The surface covered by the binder was mostly helical, with a patch of methionines, leucines and tyrosines set among charged and polar side chains and adjoining loops. It belongs to a DUF2767 family protein from Pantoea, and the binder was a 123-residue nanobody. All structures and binding effects here were predicted by a model, so experiments might show something different.

Target sequence: MSDYDELSESVYQEACRIVGQLCFMLAENDAETDREQLVYQLQMLLDLMQEYASDYTIALELALEQLSKK

Starting nanobody: EVQLVESGGGLVKPGGSLRLSCAASGFTSSRNIMAWFRQAPGKEREFVSAIVGYDQTVYARSVKGRFTISRDNAKNSLYLQMNSLRAEDTAVYYCAALILVTSGGRAPLQVYWGQGTLVTVSS

Co-folded model of the target and the binder:
């Protein structure tokens, strides 16, 4: 129970960091920082890292889930 | 214009160590996602490690605890310290930079690859 809650919070914080970095990278390059652009960049990053990435892949999937569904 | 040049590969016995280097030019590495990948003969390229943001590091499960990724912003360089090397670590190691290439409002995150450096772990 507590291990699951702790892991979920850690993954959530990593997802936030990923999204924040992508937002800054997009803004620094005069690119749109809207939901669709972020989803596109997250998907490309996830494809690059594949299943071999550790908890970071889980964080990428969480970020994608949060931004893709309404 | 974007160039990544790896070095430091070689032959090492199991249990040994190597330090890989990647000299970046044509972009600022500290503002981009930098990573190491590897490809063993006959296998697909696989993720090894990445630096996200200023100091957030990510490792594949197979190398966590043995490999350490780092960056020297003054030299615009990326490093991979590989300890406790095993035969299954034998591969060509590639430096990668994930850089936005944009004109206008949208751009894909492009991956730039170095030429690779061979690491052989063998008795």
């Amino acid at each position: 129970m507590s291990d699951y809650d702790e892991l979920s919070e850690s993954v959530y914080q990593e997802a936030c960091r990923i999204v924040g970095q992508l937002c800054f990278m997009l803004a620094e390059n005069d690119a749109e920082t809207d939901r669709e652009q972020l989803v596109y960049q997250l998907q490309m990053l996830l494809d690059l890292m594949q299943e071999y990435a550790s908890d970071y892949t889980i964080a990428l999937e969480l970020a994608l889930e949060q931004l893709s569904k309404k | 214009e974007v160039q990544l040049v790896e070095s430091g590969g070689g032959l090492v016995k199991p249990g040994g160590s190597l330090r890989l280097s990647c000299a970046a030019s044509g972009f600022t590495s500290s503002r981009n996602i930098m990573a190491w990948f590897r490809q063993a003969p006959g296998k697909e390229r696989e993720f090894v490690s990445a630096i996200v943001g200023y100091d957030q590091t990510v490792y594949a499960r197979s190398v966590k605890g043995r490999f350490t990724i780092s960056r020297d912003n003054a030299k615009n360089s990326l490093y991979l310290q590989m300890n406790s090397l095993r035969a299954e670590d034998t591969a060509v190691y590639y430096c990668a930079a994930l850089i936005l290439v944009t004109s206008g409002g949208r751009a894909p995150l492009q991956v730039y690859w170095g030429q690779g450096t061979l690491v052989t772990v063998s008795s």

Residues are numbered sequentially along each chain, with no antibody scheme. Each design made one swap in the template, meaning the best design up to that point. The first template was the starting nanobody, which could not be placed reliably on the target.

## Design 1: A107H

With A107H in CDR3, binding was expected to stay level with the template. Neither version had a dependable position on the target, so there were no contacts to compare. Ala107 stayed.

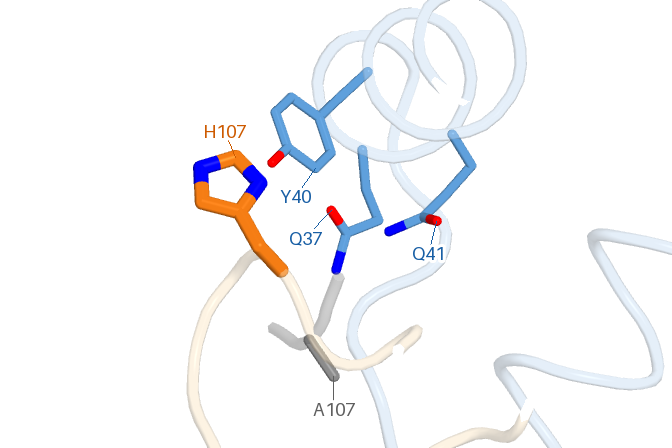
A107H is shown with the old side chain in gray, the new one in orange, and target residues Gln37, Tyr40 and Gln41 in blue. The close-ups each come from a single predicted structure, whose polar contacts are dashed; some don't hold up in repeat predictions, and the text doesn't count them.

## Design 2: L100M

Judged against the template, the L100M variant had a firmer predicted hold. The nanobody now took up a defined position, with Met100 of CDR3 resting against the target's Met25, Leu26 and Gln41. Methionine is unbranched and flexible, and may have fitted this largely nonpolar spot better than leucine. This design became the template.

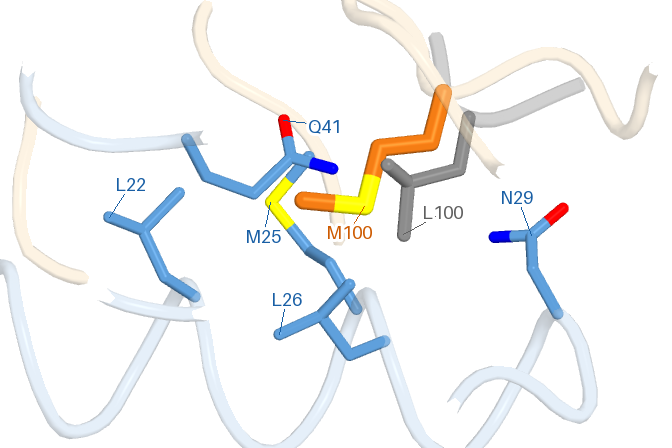
L100M is shown with target residues Leu22, Met25, Leu26, Asn29 and Gln41.

## Design 3: I33L

In the prediction, the I33L variant seemed to bind less strongly than the template. Ile33 in CDR1 lay against the target's Leu45, whereas Leu33 met Met49. The backbone of binder Arg31 gained a hydrogen bond to target Gln21, but binder Val58 lost contact with target Tyr56. Moving the side chain's branch point may have disturbed nearby packing, and the swap was dropped.

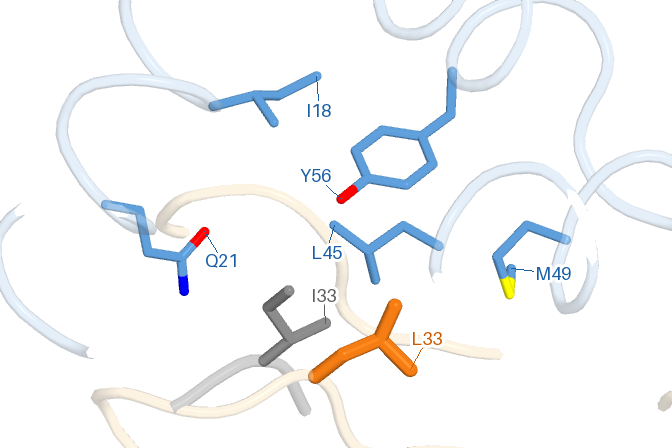
I33L is shown with target residues including Gln21, Leu45, Met49 and Tyr56.

## Design 4: G53S

G53S in CDR2 made no real difference to predicted binding. Gly53 had hydrogen-bonded through its backbone to the target's Gln21, and serine bonded to Glu14 instead. Binder Val58 also moved from target Tyr56 to Ala53. These exchanges appeared to balance out, and the template kept its glycine.

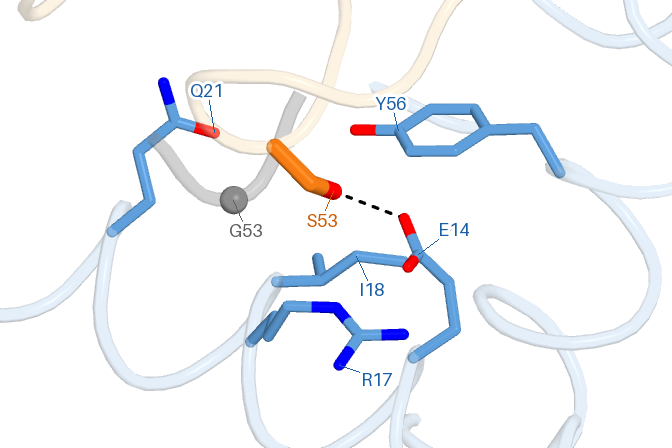
G53S is shown with target residues Glu14, Arg17, Ile18, Gln21 and Tyr56.

## Design 5: R31S

Once R31S was made in CDR1, binding was expected to decrease. Arg31 only grazed the target's Gln21, Met25 and Glu28, and serine still brushed the latter two. Binder Gln56 lost its packing against target Glu14, although binder Arg61 bonded to the backbone of target Ala53 and binder Met100 reached target Asn29. Removing a positive charge near Glu28 may have been the cost. Arg31 was retained.

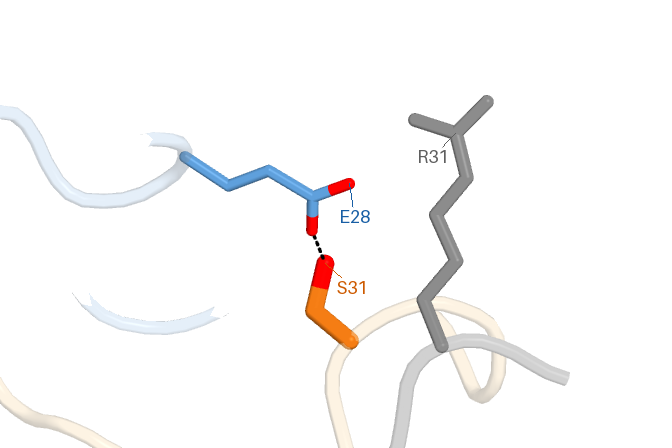
R31S is shown with target residue Glu28.

## Design 6: A107S

Compared with the template, the A107S variant had a looser modelled grip. The backbone of Ala107 had hydrogen-bonded to the target's Gln41, but with serine the nanobody could no longer be placed reliably. There may have been little room for a hydroxyl, though no contacts were available to confirm this. The swap was discarded.

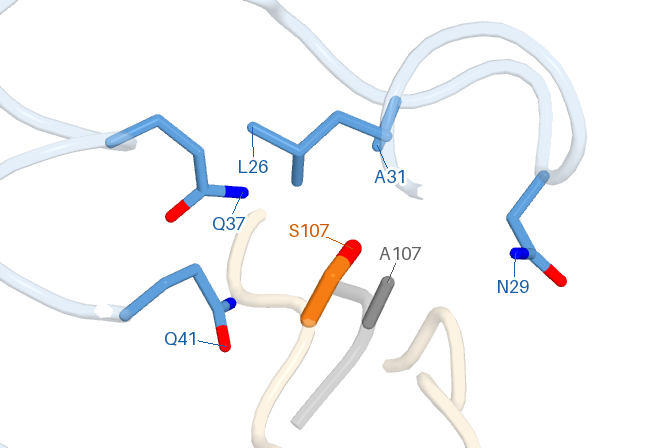
A107S is shown with target residues Leu26, Asn29, Ala31, Gln37 and Gln41.

## Design 7: Q56D

As modelled, the Q56D variant appeared to bind more weakly than the template. Gln56 in CDR2 lay against the target's oppositely charged Glu14 and Arg17. Aspartate formed a salt bridge with Arg17 but brought its negative charge close to Glu14. That repulsion probably outweighed the gain, and Gln56 stayed.

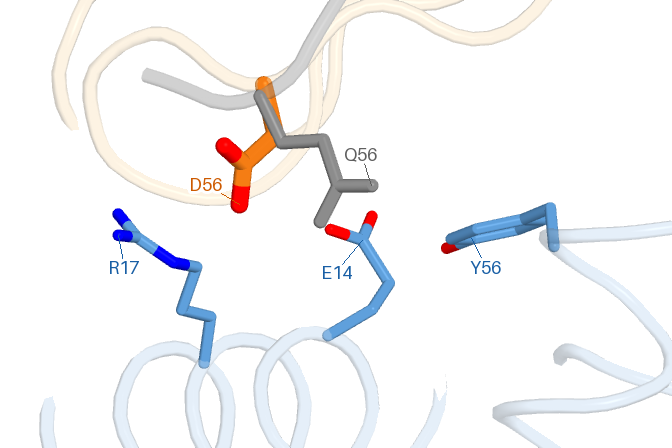
Q56D is shown with target residues Glu14, Arg17 and Tyr56.

## Design 8: P108R

P108R in CDR3 was predicted to make the nanobody bind better. Proline had touched the target's Met44, while arginine lay against Tyr40. Binder Met100 also gained packing and a backbone hydrogen bond with target Asn29. A long arginine can rest well on an aromatic ring, and removing proline may also have let the loop adjust. The swap joined L100M in the template.

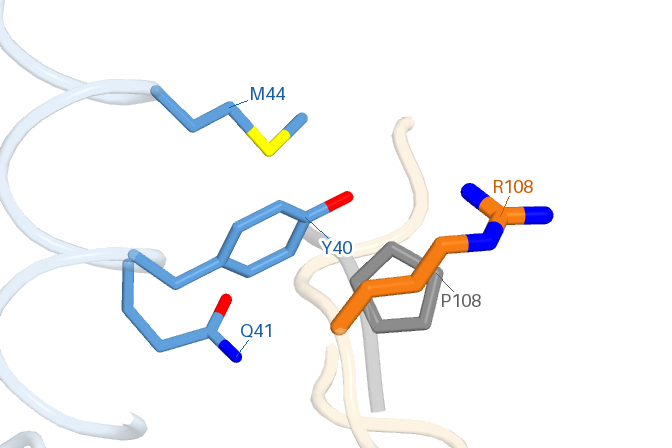
P108R is shown with target residues Tyr40, Gln41 and Met44.

## Design 9: G53A

With G53A, binding was expected to fall far below that of the template. Alanine kept the backbone hydrogen bond to the target's Gln21 and added packing against it. Binder Tyr54 came against target Arg17, which lost its salt bridge with binder Asp55. That loss may have contributed, but the contacts did not fully explain so large a drop. The swap was rejected.

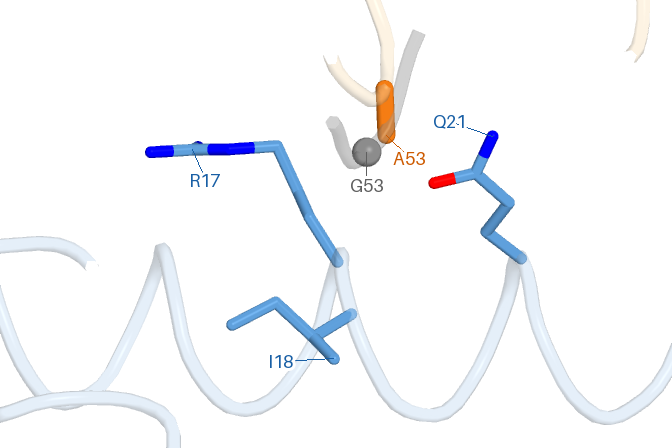
G53A is shown with target residues Arg17, Ile18 and Gln21.

## Design 10: Q56R

Set against the template, the Q56R variant had a looser computed hold. Where glutamine had packed against the target's Glu14 and Arg17, arginine formed a salt bridge with Glu14 and put positive charge beside Arg17. This mirrored the aspartate design, suggesting that either charge is repelled by one member of the pair. The neutral glutamine remained.

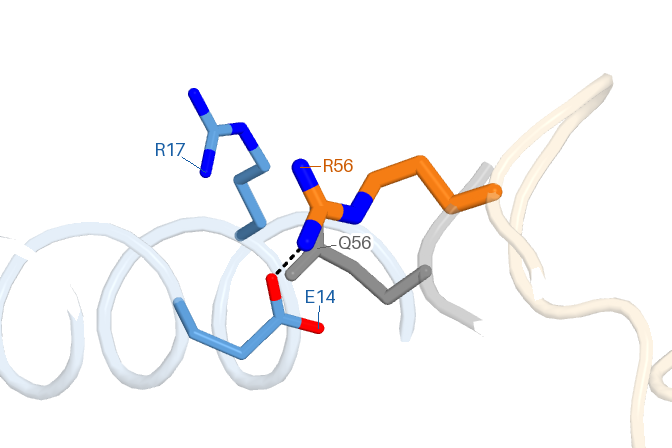
Q56R is shown with target residues Glu14 and Arg17.

## Design 11: G53W

The G53W variant seemed, by prediction, to bind about as strongly as the template. In place of glycine's backbone bond to target Gln21, tryptophan reached the target's nonpolar Leu22, Met25 and Leu45. Binder Tyr54 gained contact with target Gln21 and Met25, and binder Gln56 hydrogen-bonded to target Glu14.

In exchange, target Arg17 lost its contacts with binder Asp55 and Gln56, and binder Met100 lost its backbone bond to target Asn29. The new hydrophobic packing plausibly offset these losses. The template was unchanged.

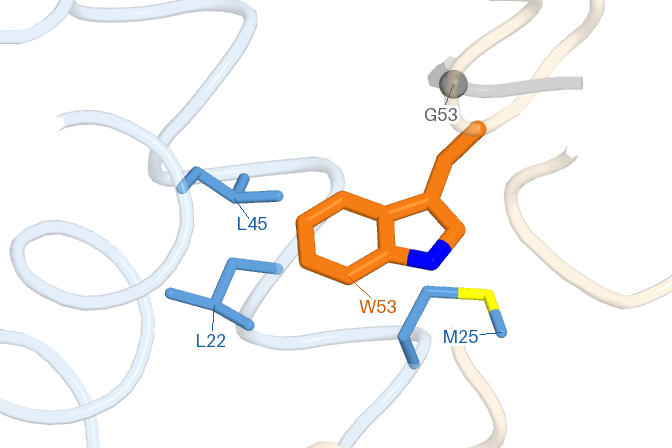
G53W is shown with target residues Leu22, Met25 and Leu45, with the old binder overlaid on the new pose.

## Design 12: A107G

Once A107G was introduced, binding was expected to increase. Glycine kept alanine's backbone hydrogen bond to the target's Gln41 and added one to Gln37. Elsewhere in CDR3, Thr102 met target Ala31, Gly105 bonded backbone to backbone with target Glu32, and Arg106 formed a salt bridge with target Asp34, although Met100 lost its backbone bond to target Asn29. Small, flexible glycine probably let the loop settle closer. The swap was carried forward.

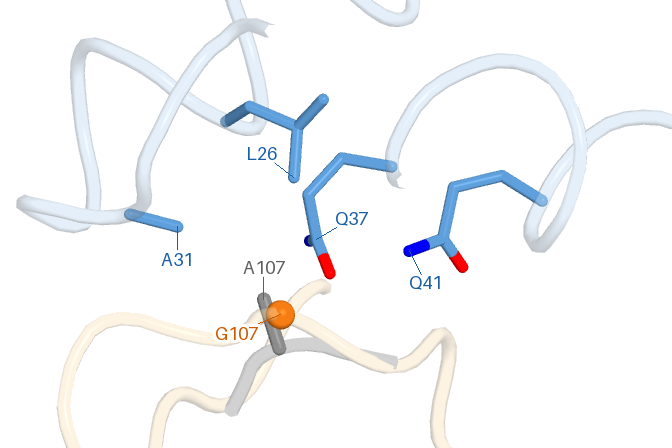
A107G is shown with target residues Leu26, Ala31, Gln37 and Gln41.

## Design 13: M100Q

Judged against the template, the M100Q variant's predicted hold was far looser. Glutamine still touched the target's Leu26 and Asn29 and now hydrogen-bonded to Gln41, but it lacked methionine's contact with Met25. Binder Asp55 and Gln56 parted from target Arg17, and binder Arg108 from target Tyr40, while Gln56 gained a bond to target Glu14. A polar amide apparently made a poor anchor in this greasy spot, and Met100 was kept.

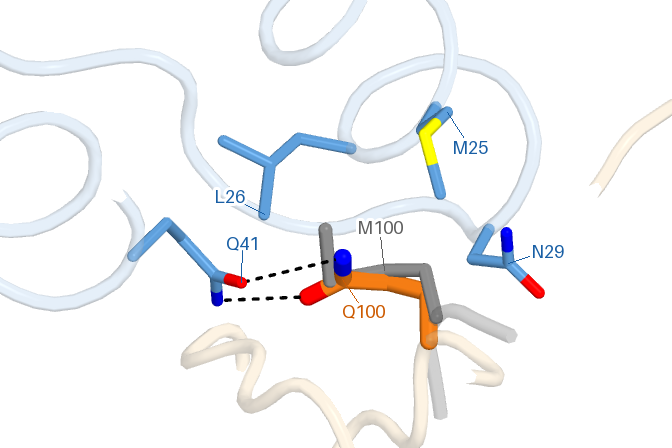
M100Q is shown with target residues Met25, Leu26, Asn29 and Gln41.

## Design 14: V111P

In the model, the V111P variant appeared to bind about as well as the template. Val111 in CDR3 only skimmed the target's Met44, and proline made no lasting contact. The position seemed to contribute little, and the swap was not adopted.

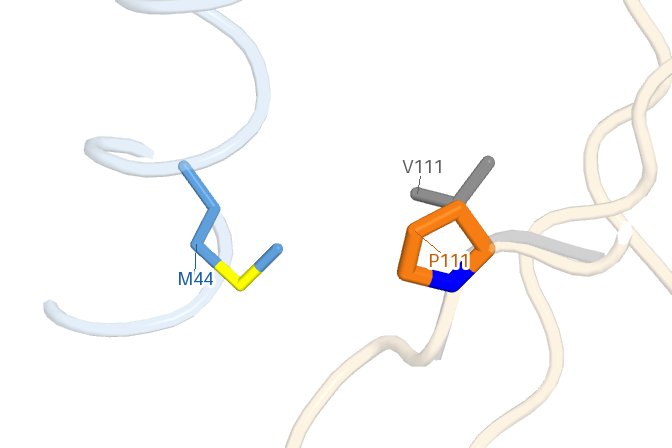
V111P is shown with target residue Met44.

## Design 15: L98E

L98E in CDR3 made predicted binding much worse. Leucine had rested on the target's Met44, and with glutamate no reliable placement was found. Burying a charge against this nonpolar stretch of helix was the likely penalty. Leu98 stayed.

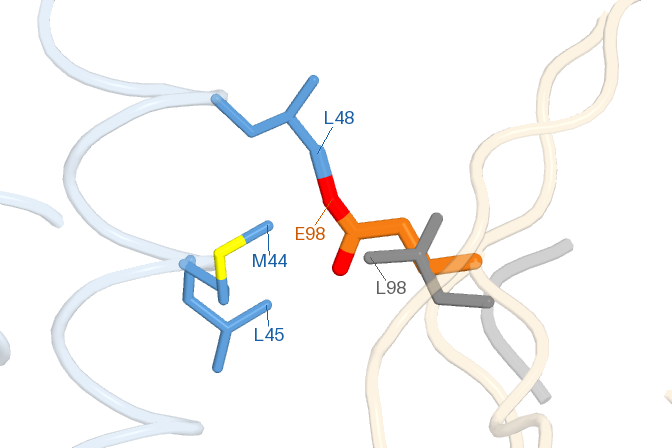
L98E is shown with target residues Met44, Leu45 and Leu48.

## Design 16: G53S

When G53S was repeated on the template now carrying P108R and A107G, binding was expected to decrease. Serine kept glycine's backbone bond to the target's Gln21 and added a hydrogen bond to Glu14. However, binder Asp55 and Gln56 lost their contacts with target Arg17, and the binder's framework Glu46 left target Tyr52. The same swap had been neutral earlier, so its effect apparently depended on the rest of the binder. Gly53 was retained.

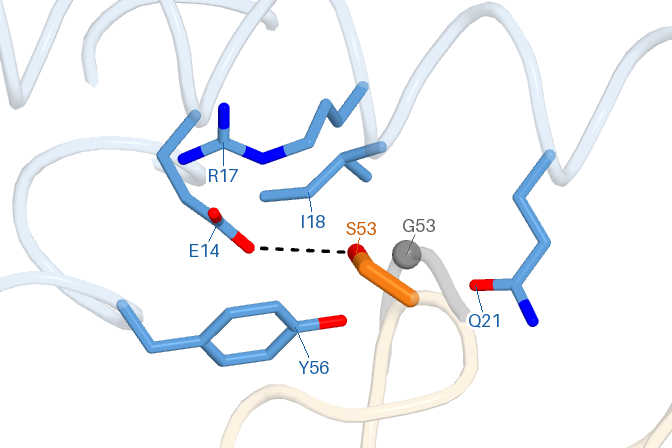
G53S is shown on the later template with target residues Glu14, Arg17, Ile18, Gln21 and Tyr56.

## The best design

Design 12, carrying L100M, A107G and P108R, was the best overall. It was predicted to bind far better than the starting nanobody, and its interface was modelled with confidence.

Final sequence: EVQLVESGGGLVKPGGSLRLSCAASGFTSSRNIMAWFRQAPGKEREFVSAIVGYDQTVYARSVKGRFTISRDNAKNSLYLQMNSLRAEDTAVYYCAALIMVTSGGRGRLQVYWGQGTLVTVSS

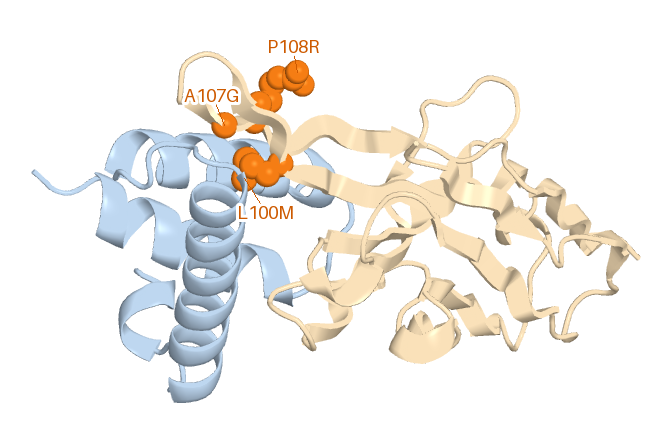
The final complex is shown with the target in pale blue, the binder in pale orange, and the side chains changed from the start as orange spheres.

## What this target wants

The predictions favored a nonpolar core. Binder Met100 lay on target Met25 and Leu26, while binder Ile33, Leu98 and Leu109 covered target Met44 and Leu45. The binder's Phe37, Phe47, Val52 and Val58, none of them varied, extended this packing over target Leu48, Met49, Tyr52 and Tyr56.

Around that core, they favored glycine at binder position 107, whose backbone reached target Gln37 and Gln41, and arginine at 108 against target Tyr40. Neutral Gln56 suited the target's Glu14 and Arg17 pair. Salt bridges joined binder Arg31 to target Glu28, binder Asp55 to target Arg17, and binder Arg106 to target Asp34 and Glu36. Nothing tried at binder position 53 beat glycine, although tryptophan matched it through different contacts.

In the binder, the predictions argued against a polar or charged side chain at 98 or 100, either charge at 56, serine at 31 or 107, leucine at 33, and alanine or, with the final CDR3, serine at 53.